The target is the polymerase nucleotidyl transferase domain-containing protein from Clostridia, and the binder is an antibody Fv whose heavy chain (HC) and light chain (LC) are each numbered sequentially from their first residue.

Target sequence: MSINEYIEFVLNKLISFYAPQSIYLFGSQARNDANEDSDIDFLIIKESNKPKRLRALEFRKELRGQNCYPVDILVYTPQEFKDECNIKGTIAYHVKREGKLLYGQKSTSAS

Starting design: VH: EVQLVESGGGLVQPGGSLRLSCAASGFTFNGLKASWVRQAPGKGLEWVATISFLFGDTYYLDSVKGRFTISRDSSKNTLYLQMNSLRAEDTAVYYCAPGTYRGGAYWGQGTLVTVSS VL: DIQMTQSPSSLSASVGDRVTITCKASQNIDDYLAWYQQKPGKAPKTLIYLASNLETGVPSRFSGSGSGTDFTLTISSLQPEDFATYFCLQHFTARWTFGQGTKVEIK

The two are predicted to dock like this:
């Protein structure tokens, strides 16, 4: 399975699992500076009442047994993304500027 | 309501060309894969080509590679199959089948391509 | 390429019968399997997506099960409108593979 096919495979599972507002690819895969050891980084925008660190735990169990590429999954609420996307040094800042929208509509509003 | 309308089929001589179109309404091809699938008379379904809208990657059945080109026009929400150097074995009904983050494909009514002298 | 082996190629059944159709993949495709129904002269119709999810408007007598390599479509009580040909599809890779089909005929 090519890296692009694997990204699409994981994207399909993310859409089914979260029913999210949007999904971004970010990090080295989005900047075209990936090497052979680089993770595939996804940011999912979805309402959640869980602490941020717990939002991806069940999904990572869904990926177990698929031996392709390393993947990081981050789940932000729309409000968290809005609050952080203009703060330098945050993941949301980099996603807004360098992230590739893979699913849904851009999460940042003019307001 | 999703609607898919294939067109561009017809009778053509061996070695000829046709361009098939698939117009979609009720959804967009953006963010999805889409495929062409064919069915020869009395036969099963055979995958022909896939395009990834996210990355632009294209994939082809070995027997059509180099002769067929899948493409899209996002401004018209339309999928195309350019078929060159047609052979008798390409005779089939051709279906447009959008992919597939949910697994299910929507199907149009198909368009018949007949390659005969 | 991933091979899909569908069984049986045909069967005869009566209204009210329970019908099972199987597809076997040559490698793990997770749950990336769909089931389709096709009547003569008509386009295929989606029944099941992602191995076990019933498509909107499909009667509940249809169900799908399995993951990995072994998959089953079940019709719990066959109705007259269910006499058709059924296909499975793997879409785990961009190079799709269909099963050869199962023709369900009236006995």
């Amino acid at each position: 399975m090519s890296i692009n096919e694997y990204i699409e495979f994981v994207l399909n599972k993310l859409i089914s699992f979260y029913a999210p507002q949007s999904i971004y690819l970010f990090g080295s895969q989005a900047r075209n500076d990936a090497n052979e050891d680089s993770d595939i980084d996804f940011l999912i925008i979805k309402e959640s009442n869980k602490p941020k660190r717990l939002r991806a735990l069940e999904f990572r169990k869904e990926l177990r047994g698929q031996n392709c590429y390393p993947v990081d999954i981050l789940v932000y609420t729309p409000q968290e993304f809005k609050d952080e996307c203009n703060i330098k040094g945050t993941i949301a800042y980099h996603v807004k500027r360098e992230g590739k929208l893979l699913y849904g509509q851009k999460s940042t509003s003019a307001s | 309501e999703v609607q898919l309308v294939e067109s561009g089929g017809g009778l053509v001589q061996p070695g000829g060309s046709l361009r098939l179109s698939c117009a979609a309404s009720g959804f967009t091809f953006n963010g999805l894969k889409a495929s062409w699938v064919r069915q020869a008379p009395g036969k099963g379904l055979e995958w022909v080509a896939t395009i990834s809208f996210l990355f632009g990657d294209t994939y082809y059945l070995d027997s059509v590679k180099g002769r067929f080109t899948i493409s899209r026009d996002s401004s018209k929400n339309t999928l195309y199959l350019q078929m060159n150097s047609l052979r008798a074995e390409d005779t089939a009904v051709y279906y447009c089948a959008p992919g597939t983050y949910r697994g299910g494909a929507y199907w149009g009514q198909g368009t018949l391509v007949t390659v005969s002298s | 390429d991933i091979q899909m082996t569908q069984s049986p190629s045909s069967l005869s059944a009566s209204v009210g019968d329970r019908v099972t159709i199987t597809c076997k993949a040559s490698q793990n495709i997770d749950d990336y399997l769909a089931w389709y129904q096709q009547k003569p002269g008509k386009a295929p119709k989606t029944l099941i997506y992602l191995a076990s999810n019933l498509e909107t408007g499909v009667p509940s007598r249809f169900s799908g099960s399995g993951s990995g390599t072994d998959f089953t479509l079940t019709i719990s009580s066959l109705q007259p409108e269910d006499f058709a040909t059924y296909f499975c599809l793997q879409h785990f890779t961009a190079r799709w593979t269909f099963g050869q089909g199962t023709k369900v005929e009236i006995k």

Every structure and every statement about binding below comes out of a computer model; none of it has been measured at the bench.

The first mutant carries HC S52N, in CDR-H2. It is predicted to bind more weakly than the starting design, which stays the running best. In the start, S52 hydrogen bonds to the target's E8, an acidic residue on a helix. The model gives no reliable position for N52, so the fate of that bond is unclear. Asparagine can also hydrogen bond, so the likelier problem is its size: a bulkier side chain may not fit where a small serine does.

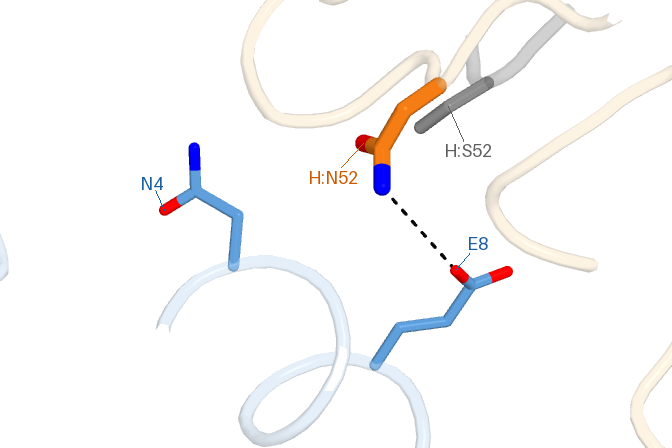
Close-up of HC S52N with target residues N4 and E8; the old side chain is gray, the new one orange and the target's residues blue. These views use one predicted model apiece and draw its polar contacts as dashes; the text goes by what most predictions agree on, which may be fewer bonds.

Next comes HC L54Y, also in CDR-H2. Predicted affinity decreases, and the starting design remains the running best. L54 does two things there: its backbone hydrogen bonds to the target's K100, and its side chain rests against L102, both on a strand. Y54 can't be placed with confidence. Tyrosine is larger than leucine and carries a polar hydroxyl, which probably makes it a poorer partner for a greasy residue like L102.

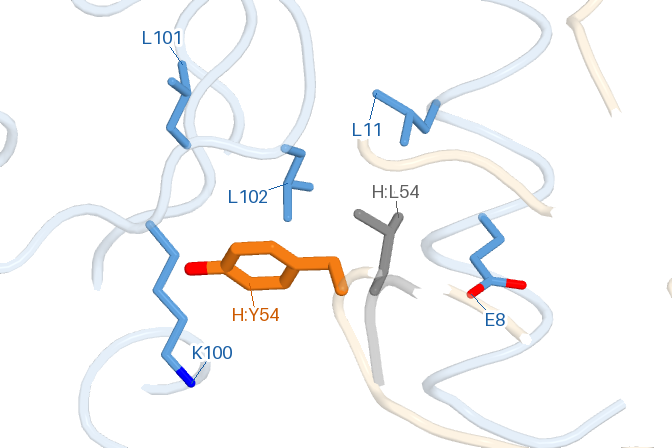
Close-up of HC L54Y with target residues E8, L11, K100, L101 and L102.

The mutation HC F55L changes the neighboring CDR-H2 residue. The mutant is predicted to bind more weakly than the running best, which is still the start. F55 lies across three helical residues of the target, N4, I7 and E8. The pose of L55 is uncertain, so its contacts can't be compared directly. Leucine is also hydrophobic, but it is smaller and lacks the aromatic ring, and the likely cost is some of the broad surface that phenylalanine covers.

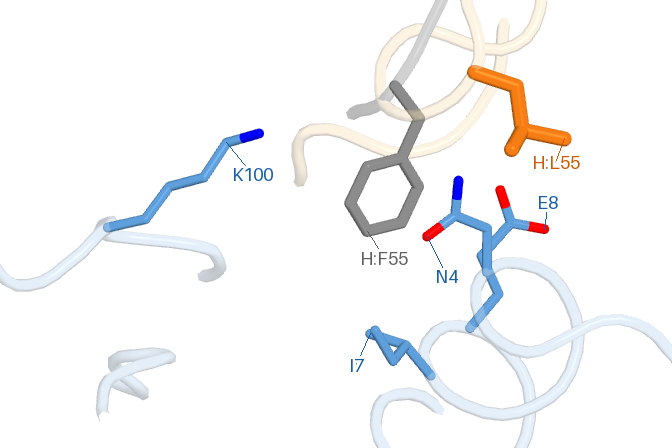
Close-up of HC F55L with target residues N4, I7, E8 and K100.

On the light chain, LC F92I alters CDR-L3. This mutant is predicted to bind more tightly than the start and becomes the running best. F92 touches the target's M1 and F9; I92 keeps F9, lets go of M1 and reaches Q66, in a loop. Around it, the backbone of LC N28 gains a hydrogen bond to Q66, while LC Y32 loses its hydrogen bond to the backbone of F9 and its contact with N12. Contacts are both won and lost, so they don't settle the reason, but a compact aliphatic side chain evidently can serve against F9 in the model.

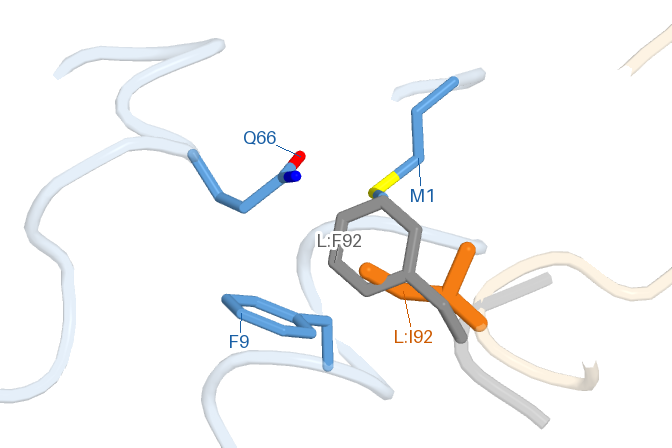
Close-up of LC F92I with target residues M1, F9 and Q66.

The following mutant pairs HC D57L, in CDR-H2, with LC T93Y, in CDR-L3. There is a large predicted loss in affinity, and the F92I design stays the running best. D57 hydrogen bonds to the target's N4, whereas T93 makes only marginal contact with E5. Neither new side chain is placed reliably. Leucine can't replace the hydrogen bond from aspartate's side chain, which may account for part of the loss, but the two mutations arrive together and their shares can't be separated.

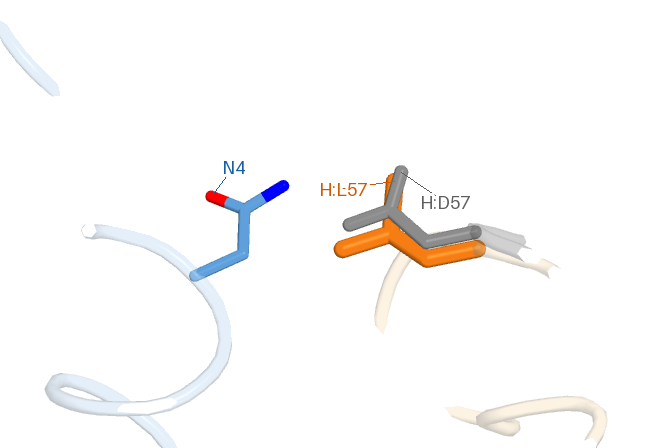
Close-up of HC D57L, laid onto the earlier design's pose, with target residue N4.

Another pair combines HC F55Q with LC D31R, the latter in CDR-L1. Predicted affinity falls far below that of the running best, which is unchanged. F55 again covers N4, I7 and E8, and D31 sits at the edge of the target's K13. The model is unsure where either replacement goes. Glutamine gives up the hydrophobic ring, and arginine brings a positive charge toward a lysine that is positive too. Either change could plausibly hurt, and this mutant can't say which one matters more.

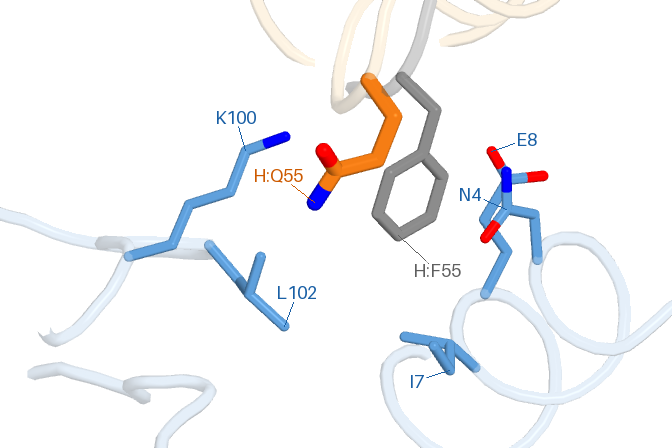
Close-up of HC F55Q, laid onto the earlier design's pose, with target residues N4, I7, E8, K100 and L102.

HC S52N now returns, joined by LC N28S in CDR-L1. The double mutant is predicted to bind more weakly than the running best, which is kept. This time N52 is placed well enough to show a hydrogen bond to E8, the same partner S52 has. On the light chain, the backbone hydrogen bond from position 28 to Q66 disappears, leaving S28 with only a glancing contact, and HC F55 no longer touches E8. S52N alone also lowers predicted affinity, in the starting design, so it may be enough to explain this result; whether N28S adds to the harm is open.

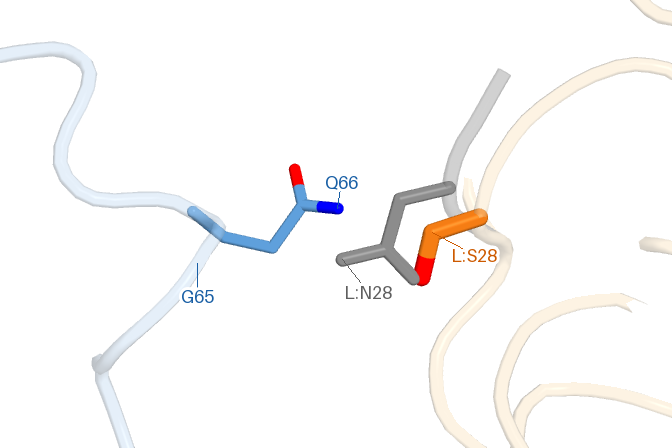
Close-up of LC N28S with target residues G65 and Q66.

LC Y32V replaces a large aromatic residue in CDR-L1 with a small aliphatic one. Predicted affinity increases, and this mutant becomes the running best, carrying F92I and Y32V. Y32 leans on the target's F9 and K13; V32 keeps F9 and gives up K13, while the neighboring LC D30 gains contact with F9. A likely reading is that a small hydrophobic side chain is sufficient beside F9, and that the tyrosine's extra reach toward K13 is worth little here.

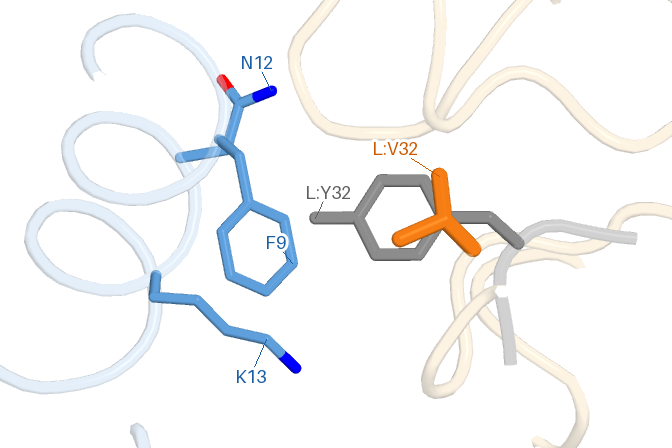
Close-up of LC Y32V with target residues F9, N12 and K13.

The next mutant joins HC R102Y, in CDR-H3, to LC A94S, in CDR-L3. It is predicted to bind more tightly, so both mutations are carried forward in a new running best. R102 has no lasting contact with the target, while Y102 lies against I15 and S16 on a helix. A94 offers E5 a backbone hydrogen bond; S94 keeps it, adds another hydrogen bond to E5 and packs against that residue. The serine's hydroxyl suits an acidic neighbor, and the tyrosine's ring suits I15. Both probably contribute, though the pair doesn't show how much each is worth.

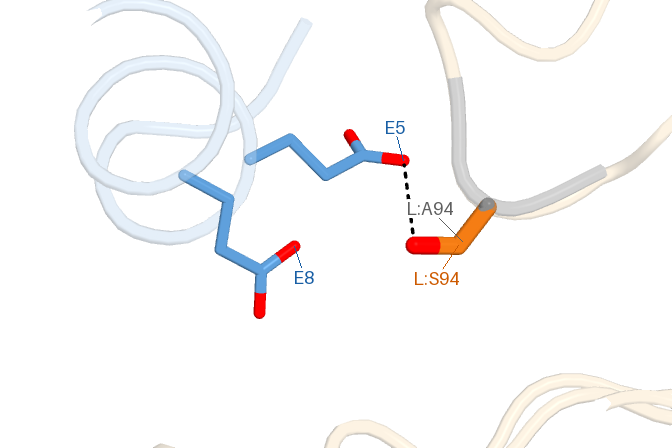
Close-up of LC A94S with target residues E5 and E8.

LC I92F puts phenylalanine back at the CDR-L3 position changed earlier. The mutant's predicted affinity is about the same as that of the running best, which keeps I92. In the current design I92 contacts M1 and F9, having recovered the M1 contact missing when it was introduced; F92 contacts both and adds Q66. So the preference for isoleucine seen in the starting design is not evident here, perhaps because the surrounding residues have changed. Both side chains are hydrophobic, and both reach F9.

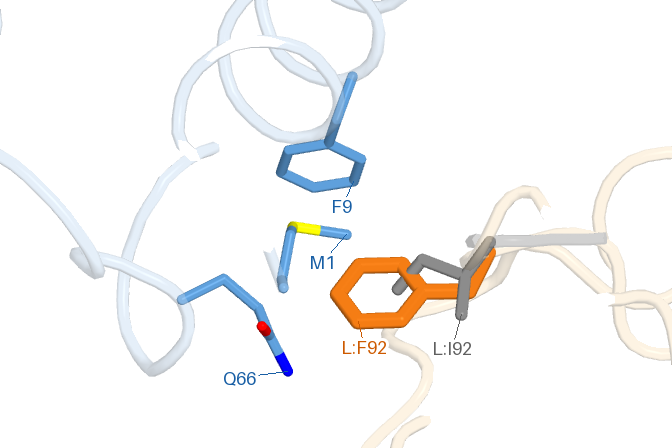
Close-up of LC I92F with target residues M1, F9 and Q66.

Two adjacent CDR-L3 residues change together in LC S94P and LC R95K. The mutant is predicted to bind far more weakly, and the running best stands. S94 holds E5 through its backbone and a second hydrogen bond, as well as by packing; P94 keeps only the packing. R95 barely reaches E5, and K95 has no stable contact. Elsewhere, LC D30 loses F9 and LC I92 loses M1. Proline has no hydroxyl and is poorer at backbone hydrogen bonding, which fits the loss of both bonds. Lysine preserves arginine's positive charge, so it looks the less likely culprit, but this mutant alone can't prove that.

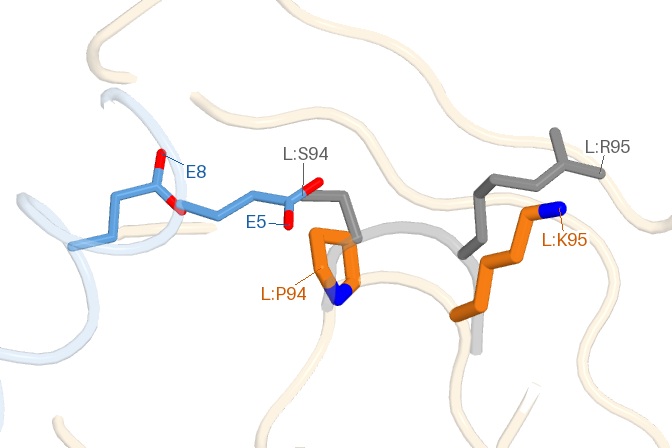
Close-up of LC S94P and LC R95K with target residues E5 and E8.

HC L54I is next, combined with LC I92F. Predicted affinity stays level with the running best, which is retained. I54 reproduces what L54 does, with a backbone hydrogen bond to K100 and packing on L102, and F92 touches M1 and F9 just as I92 does. The one listed loss is HC Y102's contact with I15. Swapping leucine for isoleucine exchanges one aliphatic side chain for another of equal size, which probably explains why so little shifts.

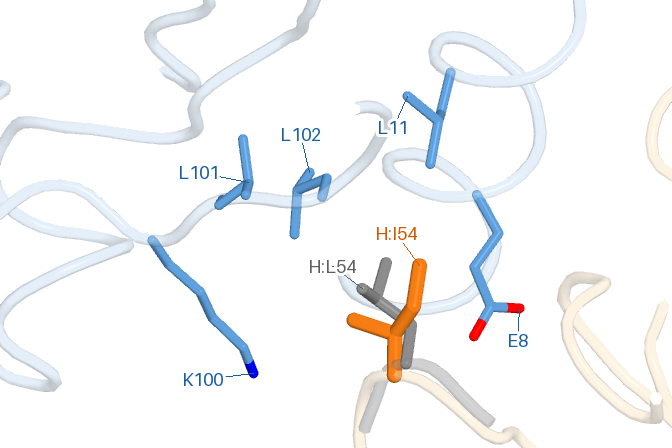
Close-up of HC L54I with target residues E8, L11, K100, L101 and L102.

In another double mutant, HC G104K in CDR-H3 accompanies LC I92F. No clear change in affinity is predicted, so the running best remains. Neither G104 nor K104 makes lasting contact with the target, and F92 keeps the M1 and F9 contacts of I92. A long, positively charged side chain at position 104 apparently finds no partner on this target, which would explain its lack of effect.

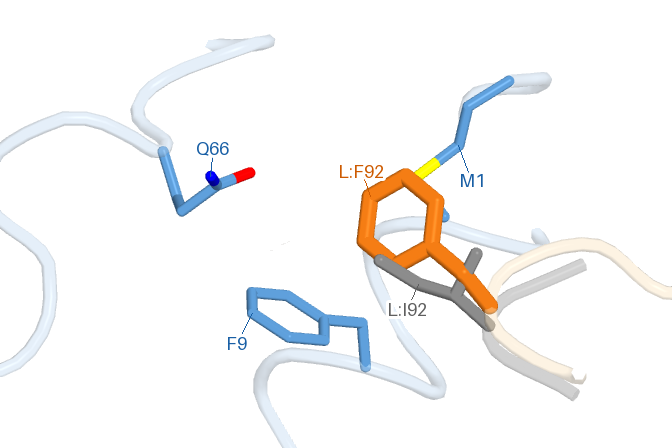
Close-up of LC I92F with target residues M1, F9 and Q66.

HC L54I is then modelled by itself. Its predicted affinity is again close to that of the running best, which doesn't change. The backbone hydrogen bond to K100 and the packing on L102 both persist. Set beside L54Y, which is predicted to weaken binding in the starting design, this suggests that position 54 accepts an aliphatic residue of either shape but not a large aromatic one.

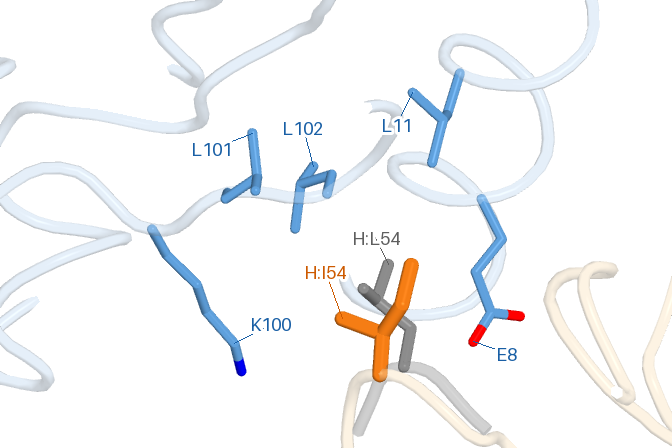
Close-up of HC L54I with target residues E8, L11, K100, L101 and L102.

HC F55Y, in CDR-H2, is paired with LC I92F. There is a large predicted loss, and the running best is kept. Y55 touches the same N4, I7 and E8 as F55, and F92 the same M1 and F9 as I92, so the listed contacts don't explain the drop. Since I92F alone leaves predicted affinity about level, F55Y is the probable cause. The hydroxyl is all that tyrosine adds to phenylalanine, and this spot seems not to tolerate it.

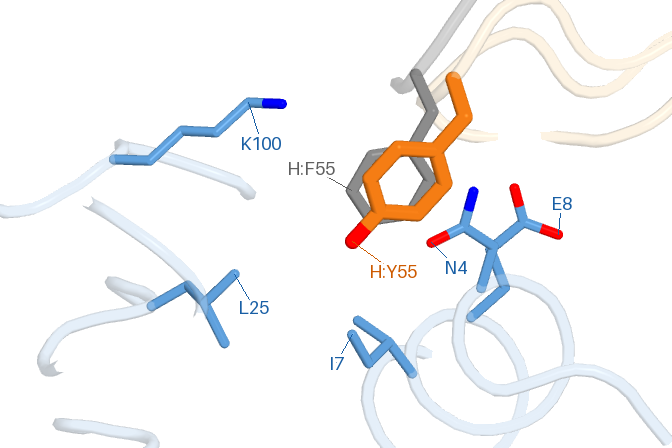
Close-up of HC F55Y with target residues N4, I7, E8, L25 and K100.

HC G99L places a bulky hydrophobic residue near the start of CDR-H3. Predicted affinity barely moves, and the running best holds its place. Neither G99 nor L99 has a stable contact with the target. HC L32, in CDR-H1, loses its packing on E8, with no clear penalty. A hydrophobic side chain probably gains nothing at a position where it meets no target surface.

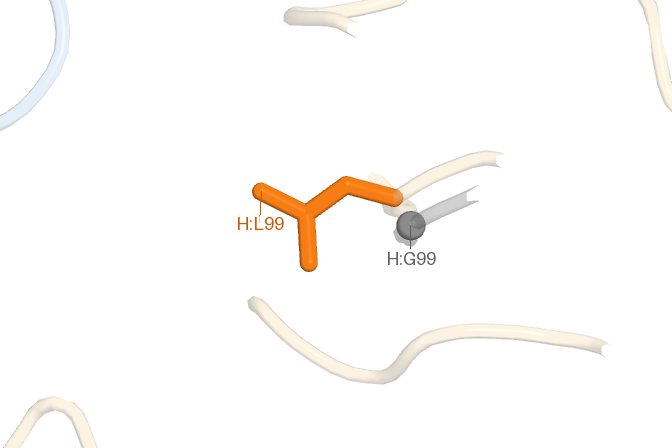
Close-up of HC G99L, with no target residue close enough to be drawn.

LC R95K now appears without S94P. The mutant is predicted to bind about as well as the running best, which is left as it is. R95 and K95 both make only slight contact with E5, and both are positively charged, which likely explains the similarity. This also clarifies the earlier double mutant: with R95K nearly neutral by itself, its large predicted loss most likely comes from S94P.

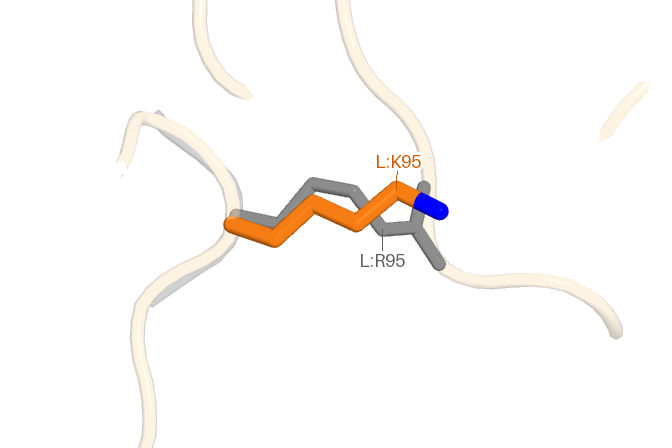
Close-up of LC R95K, with no target residue close enough to be drawn.

The best design overall is therefore the one carrying HC R102Y with LC Y32V, F92I and A94S. Its predicted affinity is far better than the start's, although the model is only moderately confident in its interface.

Best design: VH: EVQLVESGGGLVQPGGSLRLSCAASGFTFNGLKASWVRQAPGKGLEWVATISFLFGDTYYLDSVKGRFTISRDSSKNTLYLQMNSLRAEDTAVYYCAPGTYYGGAYWGQGTLVTVSS VL: DIQMTQSPSSLSASVGDRVTITCKASQNIDDVLAWYQQKPGKAPKTLIYLASNLETGVPSRFSGSGSGTDFTLTISSLQPEDFATYFCLQHITSRWTFGQGTKVEIK

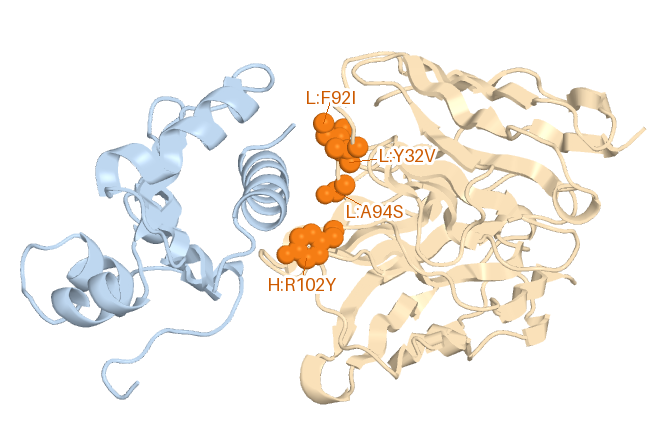
The whole final complex, with the target pale blue, the binder pale orange and the side chains that differ from the start shown as orange spheres.

Taken together, the predictions favor a binder that covers the target's first helix with a mostly hydrophobic surface and meets its charged residues with matching partners. On the heavy chain, CDR-H2 carries much of the interface. Position 55 wants phenylalanine: leucine is predicted to be worse, tyrosine probably much worse, and glutamine also appears in a much weaker mutant, though alongside D31R. Position 54 wants a leucine or isoleucine against L102, not tyrosine. Position 52 is best left as serine near E8, because asparagine accompanies a predicted loss both times, even when its hydrogen bond is kept. D57, which hydrogen bonds to N4, is worth keeping, though its only replacement was modelled together with T93Y. HC K33 forms a salt bridge with E8 and was never varied, so its importance is inferred from charge alone. In CDR-H3, a tyrosine at 102 reaches I15 and S16, while positions 99 and 104 offer little to gain.

On the light chain, F9 favors compact hydrophobic company: valine at 32, and isoleucine at 92, where phenylalanine does about as well in the improved design. Serine at 94 suits E5, and proline there should be avoided. Position 95 can be arginine or lysine. In the final model D30 and D31 both form salt bridges with K13, so acidic residues make sense there and a positive charge is a risk, though D31R was only modelled together with F55Q. The gains from R102Y and A94S also came as a pair, and separating them would show which one deserves more weight.